# Reshaping a minibinder for a bacterial L-asparaginase domain

The starting design is an 82-residue minibinder with two main helices, and in the model it has no settled way of sitting on its target. That target is a bacterial L-asparaginase N-terminal domain-containing protein, of which the sequence here may be a single domain.

Target sequence: MQIALLETGGTINGIIGPDDASPDESRVLHWLNEMSGRLSLQVSAQLLVMKDSRAMTDDDRQALAVAIAQTPADHILIPHGTYTMPQTGVYLRAQLDPIVQQKCIVLVGSMIPLNDPDSDAPQSLEFAIETLRSGMPGVWIAMNKTVWHPGDVIKDLRTGDYVSRVRVQEKNKR

Starting binder: MKRRFSESGEAIFREAKKFKSLIYRMIERLEMAAVRLKQKIEEGPSEEDEKLLEKIEELKAELHDLNEAVEELMEELEEEEQ

Folding the sequences together gives this model.
């Protein structure tokens, strides 16, 4: 499977907060290259930004949308920080032409950096790759072993989990 | 003319920025503990482990609130320069 890796950063790449320095290397790309034979992957990579998602701007999100439209790949993996990933997903669904949304576009992140031996990142990345193999057209979030429509999910800051936006709204009604 | 803050305001802003970095690292350590504990609960559910996880989640929420308070201080310091 040929995939385009479009890096935006996040904890998965070792970026903990919005004031952290932007690394010039992708830990996700290194992991994918180690796994490429076993997973039958051919990876092209572009490091667009390397930020905590709380520091991402609409200009950053627009640059991501341009890169998605320009890549010849039909399977796109976007490592992204977990705090604003739903916002980026919604932005992309609003900004990308319908033809571009025939691609399978998957946002992924982790709570623990990829280089930690106890990281959730390897399992998260394998699930995202399974989601890419499905070829499901559109922009999706692959988190918590679930494929989310970006408009249907929110990060619960107490638990760190991605949960249904509708379920949170129903819980808050009293 | 040139400064966004008084000299003491600038020093406070720099310390606040360092403090935010420490809070984010504390949150990361709690996230790691939470992930490990969730894995343990999946292998063998335990009321004690679930209560410990809830305490970790409460601590994370308090750290996020503290981080918001620090952000508000930094924004106030920037506005006072004007």
């Amino acid at each position: 499977m040929q995939i385009a890796l479009l890096e935006t950063g996040g904890t998965i790449n070792g970026i903990i907060g919005p004031d952290d320095a932007s690394p010039d290397e992708s830990r996700v790309l290194h992991w994918l290259n180690e796994m490429s034979g076993r997973l039958s992957l051919q990876v092209s990579a572009q490091l667009l930004v390397m930020k905590d998602s709380r520091a991402m701007t609409d200009d950053d999100r627009q640059a991501l949308a341009v890169a998605i439209a320009q890549t010849p790949a039909d399977h796109i993996l976007i490592p992204h920080g977990t705090y604003t990933m739903p916002q980026t997903g919604v932005y992309l669904r609003a900004q990308l032409d319908p033809i571009v949304q025939q691609k399978c576009i998957v946002l992924v992140g982790s709570m623990i950096p990829l280089n930690d031996p106890d990281s959730d990142a390897p399992q998260s990345l394998e699930f995202a790759i399974e989601t890419l193999r499905s070829g499901m057209p559109g922009v999706w979030i692959a988190m918590n072993k679930t494929v989310w429509h970006p408009g249907d999910v929110i990060k619960d800051l107490r638990t760190g989990d991605y949960v249904s936006r509708v379920r949170v709204q129903e819980k808050n009604k009293r | 003319m040139k400064r966004r803050f008084s000299e003491s305001g600038e020093a406070i802003f720099r310390e606040a920025k360092k403090f935010k970095s420490l809070i984010y690292r504390m949150i990361e350590r709690l996230e790691m503990a939470a992930v490990r504990l969730k894995q343990k609960i999946e292998e063998g559910p335990s009321e004690e482990d679930e209560k410990l996880l809830e305490k970790i989640e409460e601590l994370k929420a308090e750290l996020h609130d503290l981080n918001e308070a620090v952000e508000e201080l930094m924004e106030e310091l920037e506005e006072e320069e004007q």

Every structure and outcome below is a computer prediction of the interface, not a laboratory measurement. Each variant is made from the best design so far, called the parent, and is compared with it.

## 1. What does reversing the charge at position 31 do?

With E31→K, in the binder's first helix, the modelled interaction gets weaker. Neither design has a dependable pose, so contacts cannot explain the loss, though it suggests that an acid suits this position better than a base. The starting design remains the parent.

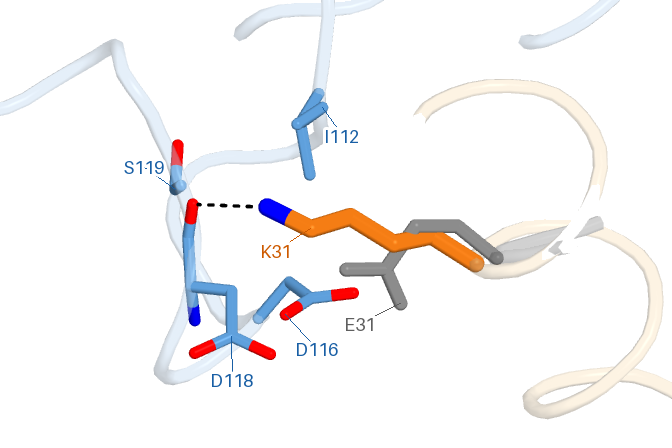
E31→K near target I112, D116, D118 and S119, with the old binder overlaid on the new pose, the old side chain gray, the new one orange and the target's residues blue. The close-ups each come from a single predicted structure, whose polar contacts are dashed; a bond that most other predictions lack is treated as absent in the text.

## 2. How does the same reversal fare in company?

Combining Y24→E and E31→K in the first helix with E57→Q in the second is expected to reduce affinity. The binder's placement is still uncertain. Since the lysine is unfavorable alone, this variant says little about the other two replacements, and none is kept.

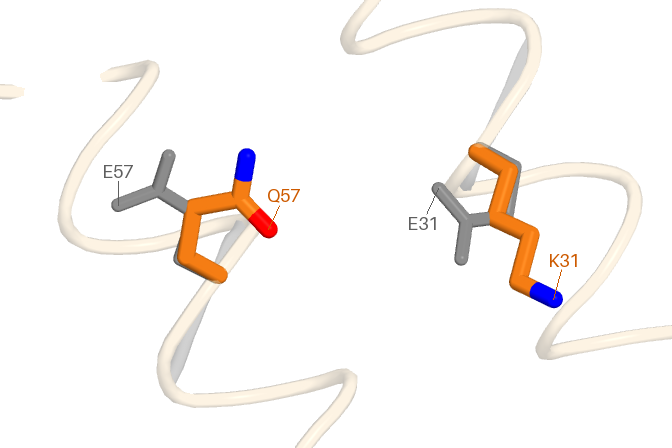
E31→K and E57→Q, with the old binder overlaid on the new pose and no target residue near enough to draw.

## 3. Do conservative replacements make a difference?

K38→R in the first helix, with K60→R and A61→V in the second, leaves predicted affinity about the same. Both positive charges are preserved, and valine adds a little nonpolar bulk. No reliable pose emerges, and the parent stays.

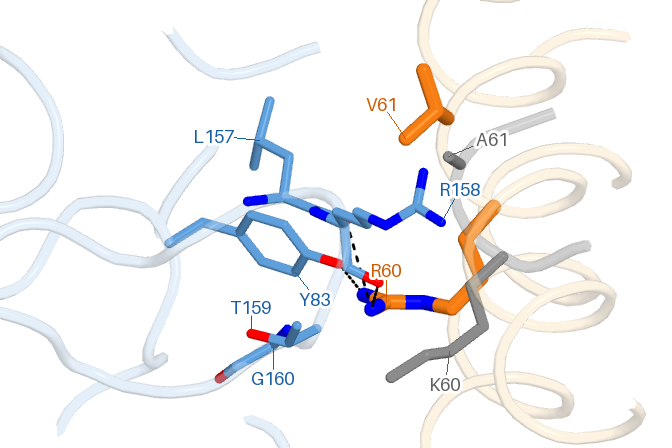
K60→R and A61→V beside target Y83 and L157 through G160.

## 4. What about three neutral, polar side chains?

The variant carrying M32→S and R36→Q in the first helix and E57→Q in the second has a weaker modelled interaction. It gives up a hydrophobic side chain and two charged ones, any of which might matter. Without a trustworthy pose the cause stays open, and the variant is dropped.

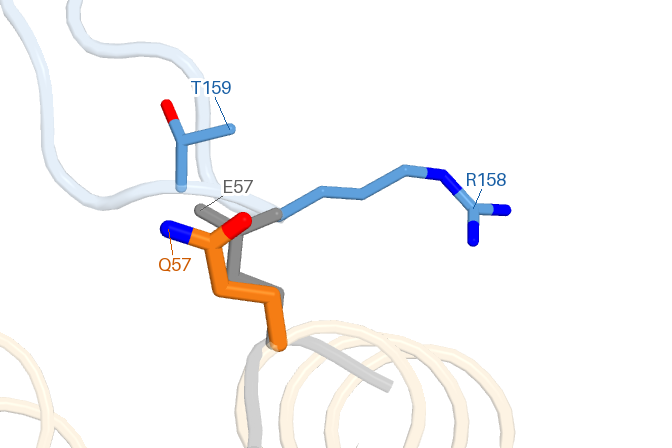
E57→Q near target R158 and T159.

## 5. What does a larger ring do at position 24?

Y24→W, in the first helix, is expected to enhance affinity. The binder now takes up a well-defined pose, with W24 resting against the target's helical R54 and loop residue Y83.

Tryptophan offers a broader flat surface than tyrosine, which plausibly suits both an arginine and an aromatic neighbor, although the old tyrosine has no reliable contacts to compare. This variant becomes the parent.

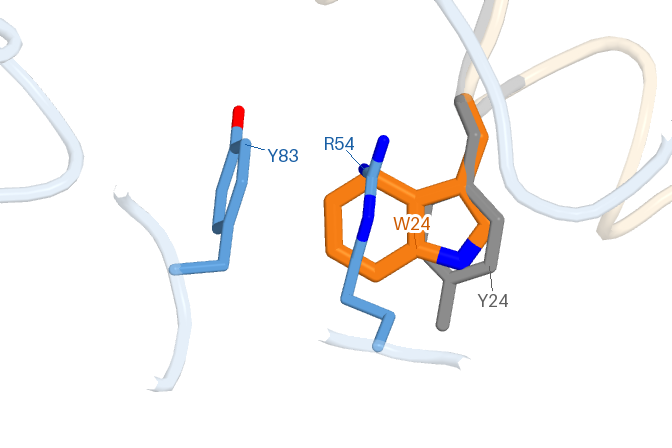
Y24→W beside target R54 and Y83, with the old binder overlaid on the new pose.

## 6. What if the first helix gains a charge and the second sheds two?

I27→K, E57→S and K60→Q together make the modelled interaction much weaker, and the defined pose disappears.

In the parent, binder E57 lies against target R158 and T159 and forms a salt bridge with the arginine, while binder K60 hydrogen-bonds to the backbone of both. Binder I27 only grazes target Y83. Loosening the hold on the R158 loop could be responsible, as could placing a charge near Y83. The parent is retained.

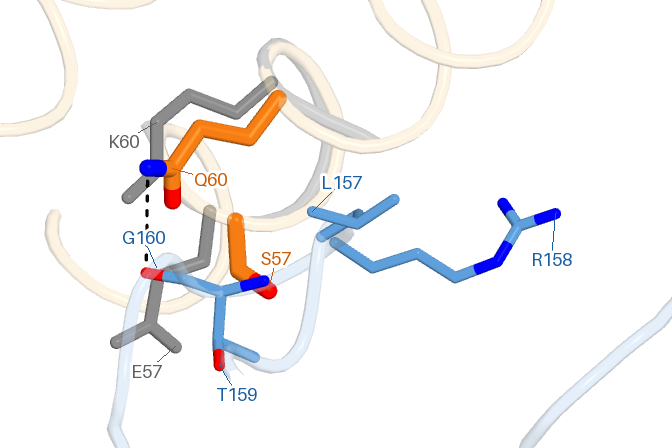
K60→Q and E57→S alongside target L157 through G160.

## 7. Glutamine or arginine at position 39?

The modelled interaction gets stronger with Q39→R, in the first helix. Both side chains hydrogen-bond to the backbone of target D118. Arginine's positive charge probably suits the acidic stretch holding target D116, D118 and D120, though it forms no salt bridge here.

Other contacts shift as well. Binder W24 leaves target Y83 and picks up D52 and A55, binder E28 moves its hydrogen bond from target Y83 to T11, and binder A61 eases away from target R158. The benefit may therefore not be purely local. R39 is carried forward.

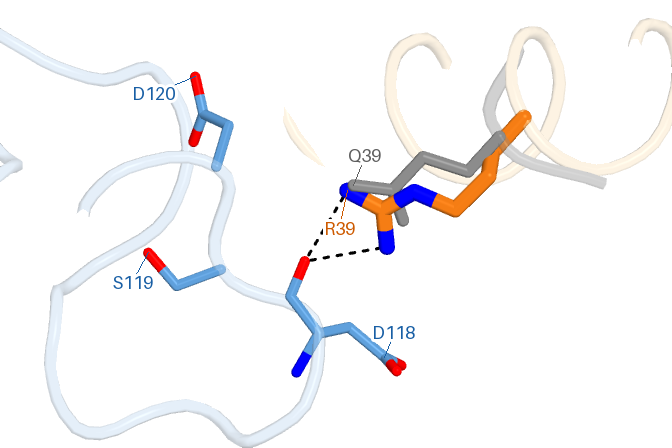
Q39→R next to target D118, S119 and D120.

## 8. How do a valine, a proline and a tyrosine work together?

I27→V and R39→P in the first helix, plus K60→Y in the second, are expected to reduce affinity. Y60 trades lysine's backbone hydrogen bonds for one to target Y83 and packs along target L157 through G160. V27 remains marginal to the interface, and P39 loses the bond to target D118.

Elsewhere, binder V35 and A61 gain packing, W24 and E57 lose some, and E31 loses its hydrogen bond to target Y83. Proline tends to disrupt helices, making it a reasonable suspect, but its effect is not isolated. The parent stands.

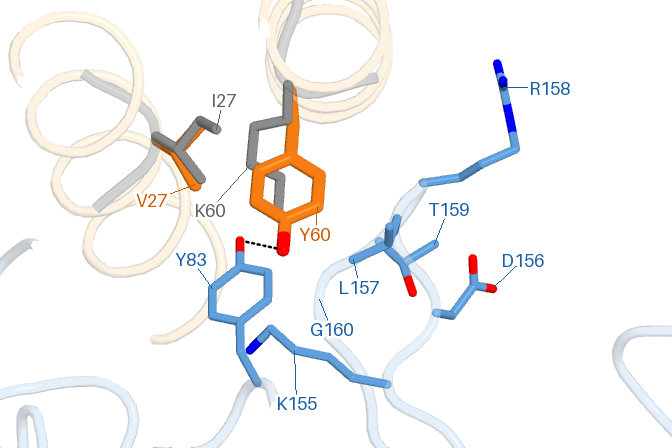
K60→Y and I27→V with target Y83 and K155 through G160.

## 9. Arginine or tryptophan at position 39?

R39→W weakens the modelled interaction. The ring spreads over target D118, S119 and D120, but the backbone hydrogen bond is gone. Binder W24 also returns from target D52 and A55 to Y83, and binder E28 loses its bond to target T11.

This acidic patch seems to prefer a positive hydrogen-bond donor to a large ring that covers it. The parent keeps R39.

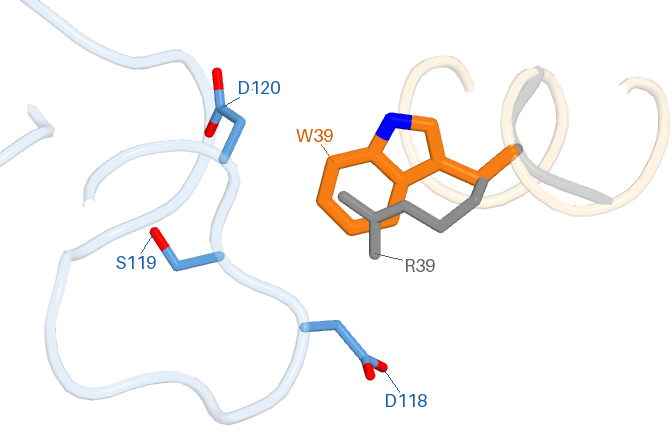
R39→W against target D118, S119 and D120.

## 10. What happens when positions 27, 38 and 64 change together?

I27→R and K38→Q in the first helix, with H64→W in the second, are expected to reduce affinity sharply. The model can no longer place the binder reliably.

In the parent, binder K38 forms a salt bridge with target D161 and hydrogen-bonds to the T159 backbone. Binder H64 nestles against target Y83 and L157, and binder I27 brushes target R54 and Y83. Glutamine cannot keep the salt bridge, tryptophan may be too large, and the new arginine may be repelled by R54. These possibilities cannot be separated, and all three replacements are discarded.

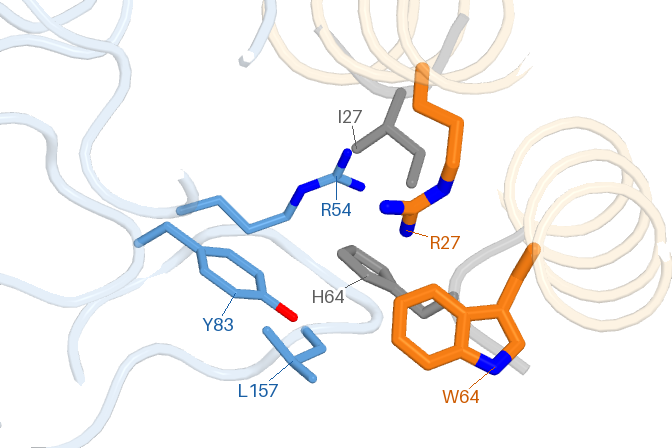
I27→R and H64→W near target R54, Y83 and L157.

## 11. What do two shorter acids and a new ring bring?

With E28→D in the first helix and E57→Y and E58→D in the second, the modelled interaction grows stronger. Y57 keeps the packing against target R158 and T159 but gives up glutamate's salt bridge. D58 now pairs with R158, whereas E58 has no lasting contact in the parent. The two neighbors appear to divide the work, one supplying surface and the other charge.

D28 loses the hydrogen bond to target T11 but still touches I16 and pairs with R54, close to the like charge of D52. Binder E31 and R36 gain packing on target M111 and D118 respectively, W24 shifts back toward target Y83, and K60 loses its bond to target T159. No single replacement can claim the gain, and all three enter the parent.

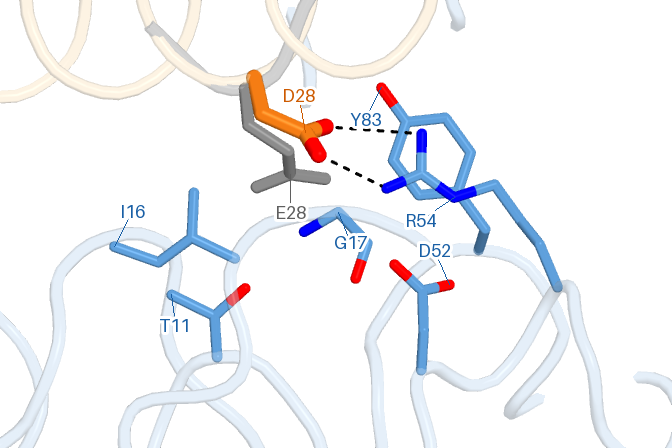
E28→D among target T11, I16, D52, R54 and Y83.

## 12. How does an acid fare at position 61?

A61→D, in the second helix, is expected to enhance affinity. Alanine scarcely reaches target R158, while aspartate packs against it and forms a salt bridge. Binder D61 sits about one helical turn from D58, so both acids can face the same arginine. That pairing likely outweighs the packing lost between binder H64 and target Y83, and D61 is kept.

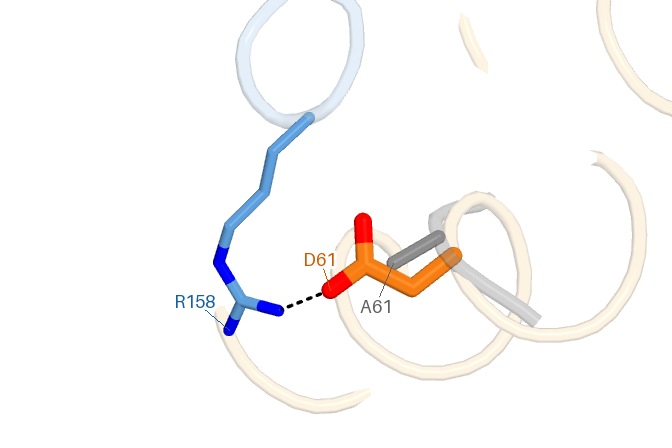
A61→D beside target R158.

## 13. What if the binder becomes more negative overall?

R25→Q in the first helix, with K60→I and N67→D in the second, strengthens the modelled interaction. Their own contacts do little to explain it. Position 25 moves from skimming target I16 to skimming G17, I60 replaces a bond to the target's R158 backbone with light contact at L157 and R158, and position 67 makes no steady contact either way.

Elsewhere, binder R39 gains a salt bridge with target D118, binder E31 packs against target Y83, and binder W24 moves from Y83 to A55. These adjustments may contribute, as may having less positive charge near R158. The variant becomes the parent.

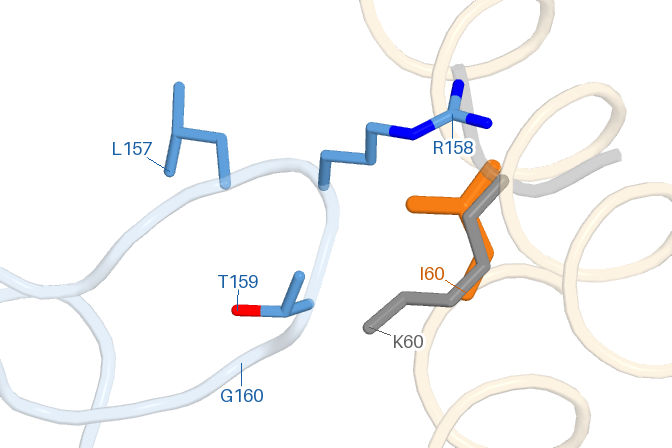
K60→I alongside target L157 through G160.

## 14. Does the charge at position 10 matter?

Predicted affinity is essentially unchanged by E10→R. Neither side chain, early in the first helix, keeps in touch with the target, which probably explains why a full charge reversal is tolerated. The parent keeps E10.

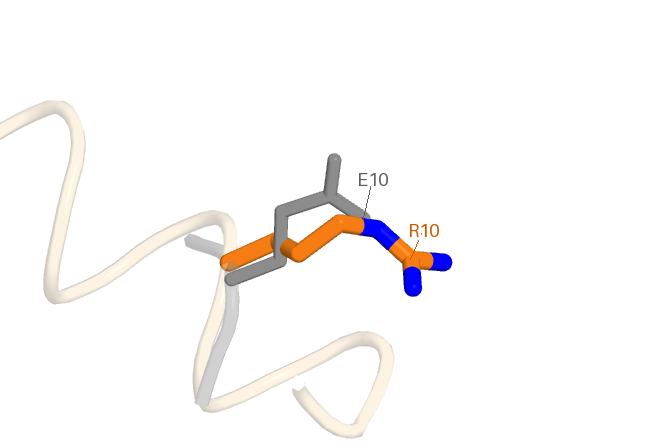
E10→R, with no target residue near enough to draw.

## 15. What comes of two charge changes and a trimmed methionine?

R3→E in a loop, with K20→Q and M32→A in the first helix, leaves the modelled interaction about as strong as before. Positions 3 and 20 lie off the interface. Binder M32 packs against target I16, I112 and P113, whereas alanine only grazes M111 and I112. Binder R39 also loses its salt bridge, while W24 gains contact with target D52.

The methionine may be dispensable here, or the other changes may offset its loss. The variant is not adopted.

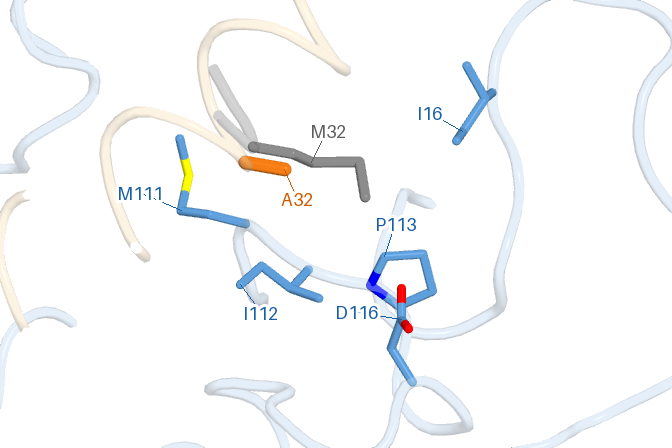
M32→A near target I16, M111, I112, P113 and D116.

## The best design

The overall best is variant 13, whose modelled interaction is confidently placed and far stronger than that of the start. It carries Y24→W, R25→Q, E28→D, Q39→R, E57→Y, E58→D, K60→I, A61→D and N67→D.

Final binder: MKRRFSESGEAIFREAKKFKSLIWQMIDRLEMAAVRLKRKIEEGPSEEDEKLLEKIYDLIDELHDLDEAVEELMEELEEEEQ

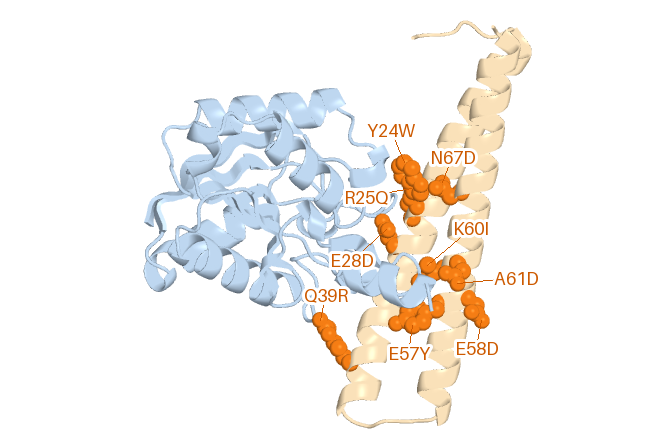
The final complex, with the target pale blue, the binder pale orange and side chains that differ from the start as orange spheres.

## What this target wants from a binder

On the binder's first helix, the predictions favor a large aromatic at 24 and an acid at 28, both meeting target R54. They favor an acid at 31, which hydrogen-bonds to target Y83 and pairs with K155. Nonpolar side chains at 32 and 35 cover the patch around target I112, though 32 may tolerate a smaller one. Basic residues then meet the target's acids, with 36 facing D116 and D118, 38 facing D161, and 39 facing D118.

On the second helix, the favored arrangement surrounds target R158 with acids at 54, 58 and 61 and a tyrosine at 57, while binder H64 packs and hydrogen-bonds at target Y83 and L157. Among the replacements, W24, R39 and D61 have the clearest support, since each improves predicted affinity alone.

The predictions argue against lysine at 31 and tryptophan at 39. More tentatively, because these appear only in combinations, they discourage a positive charge at 27, proline at 39, losing the base at 38 and a bulky ring at 64.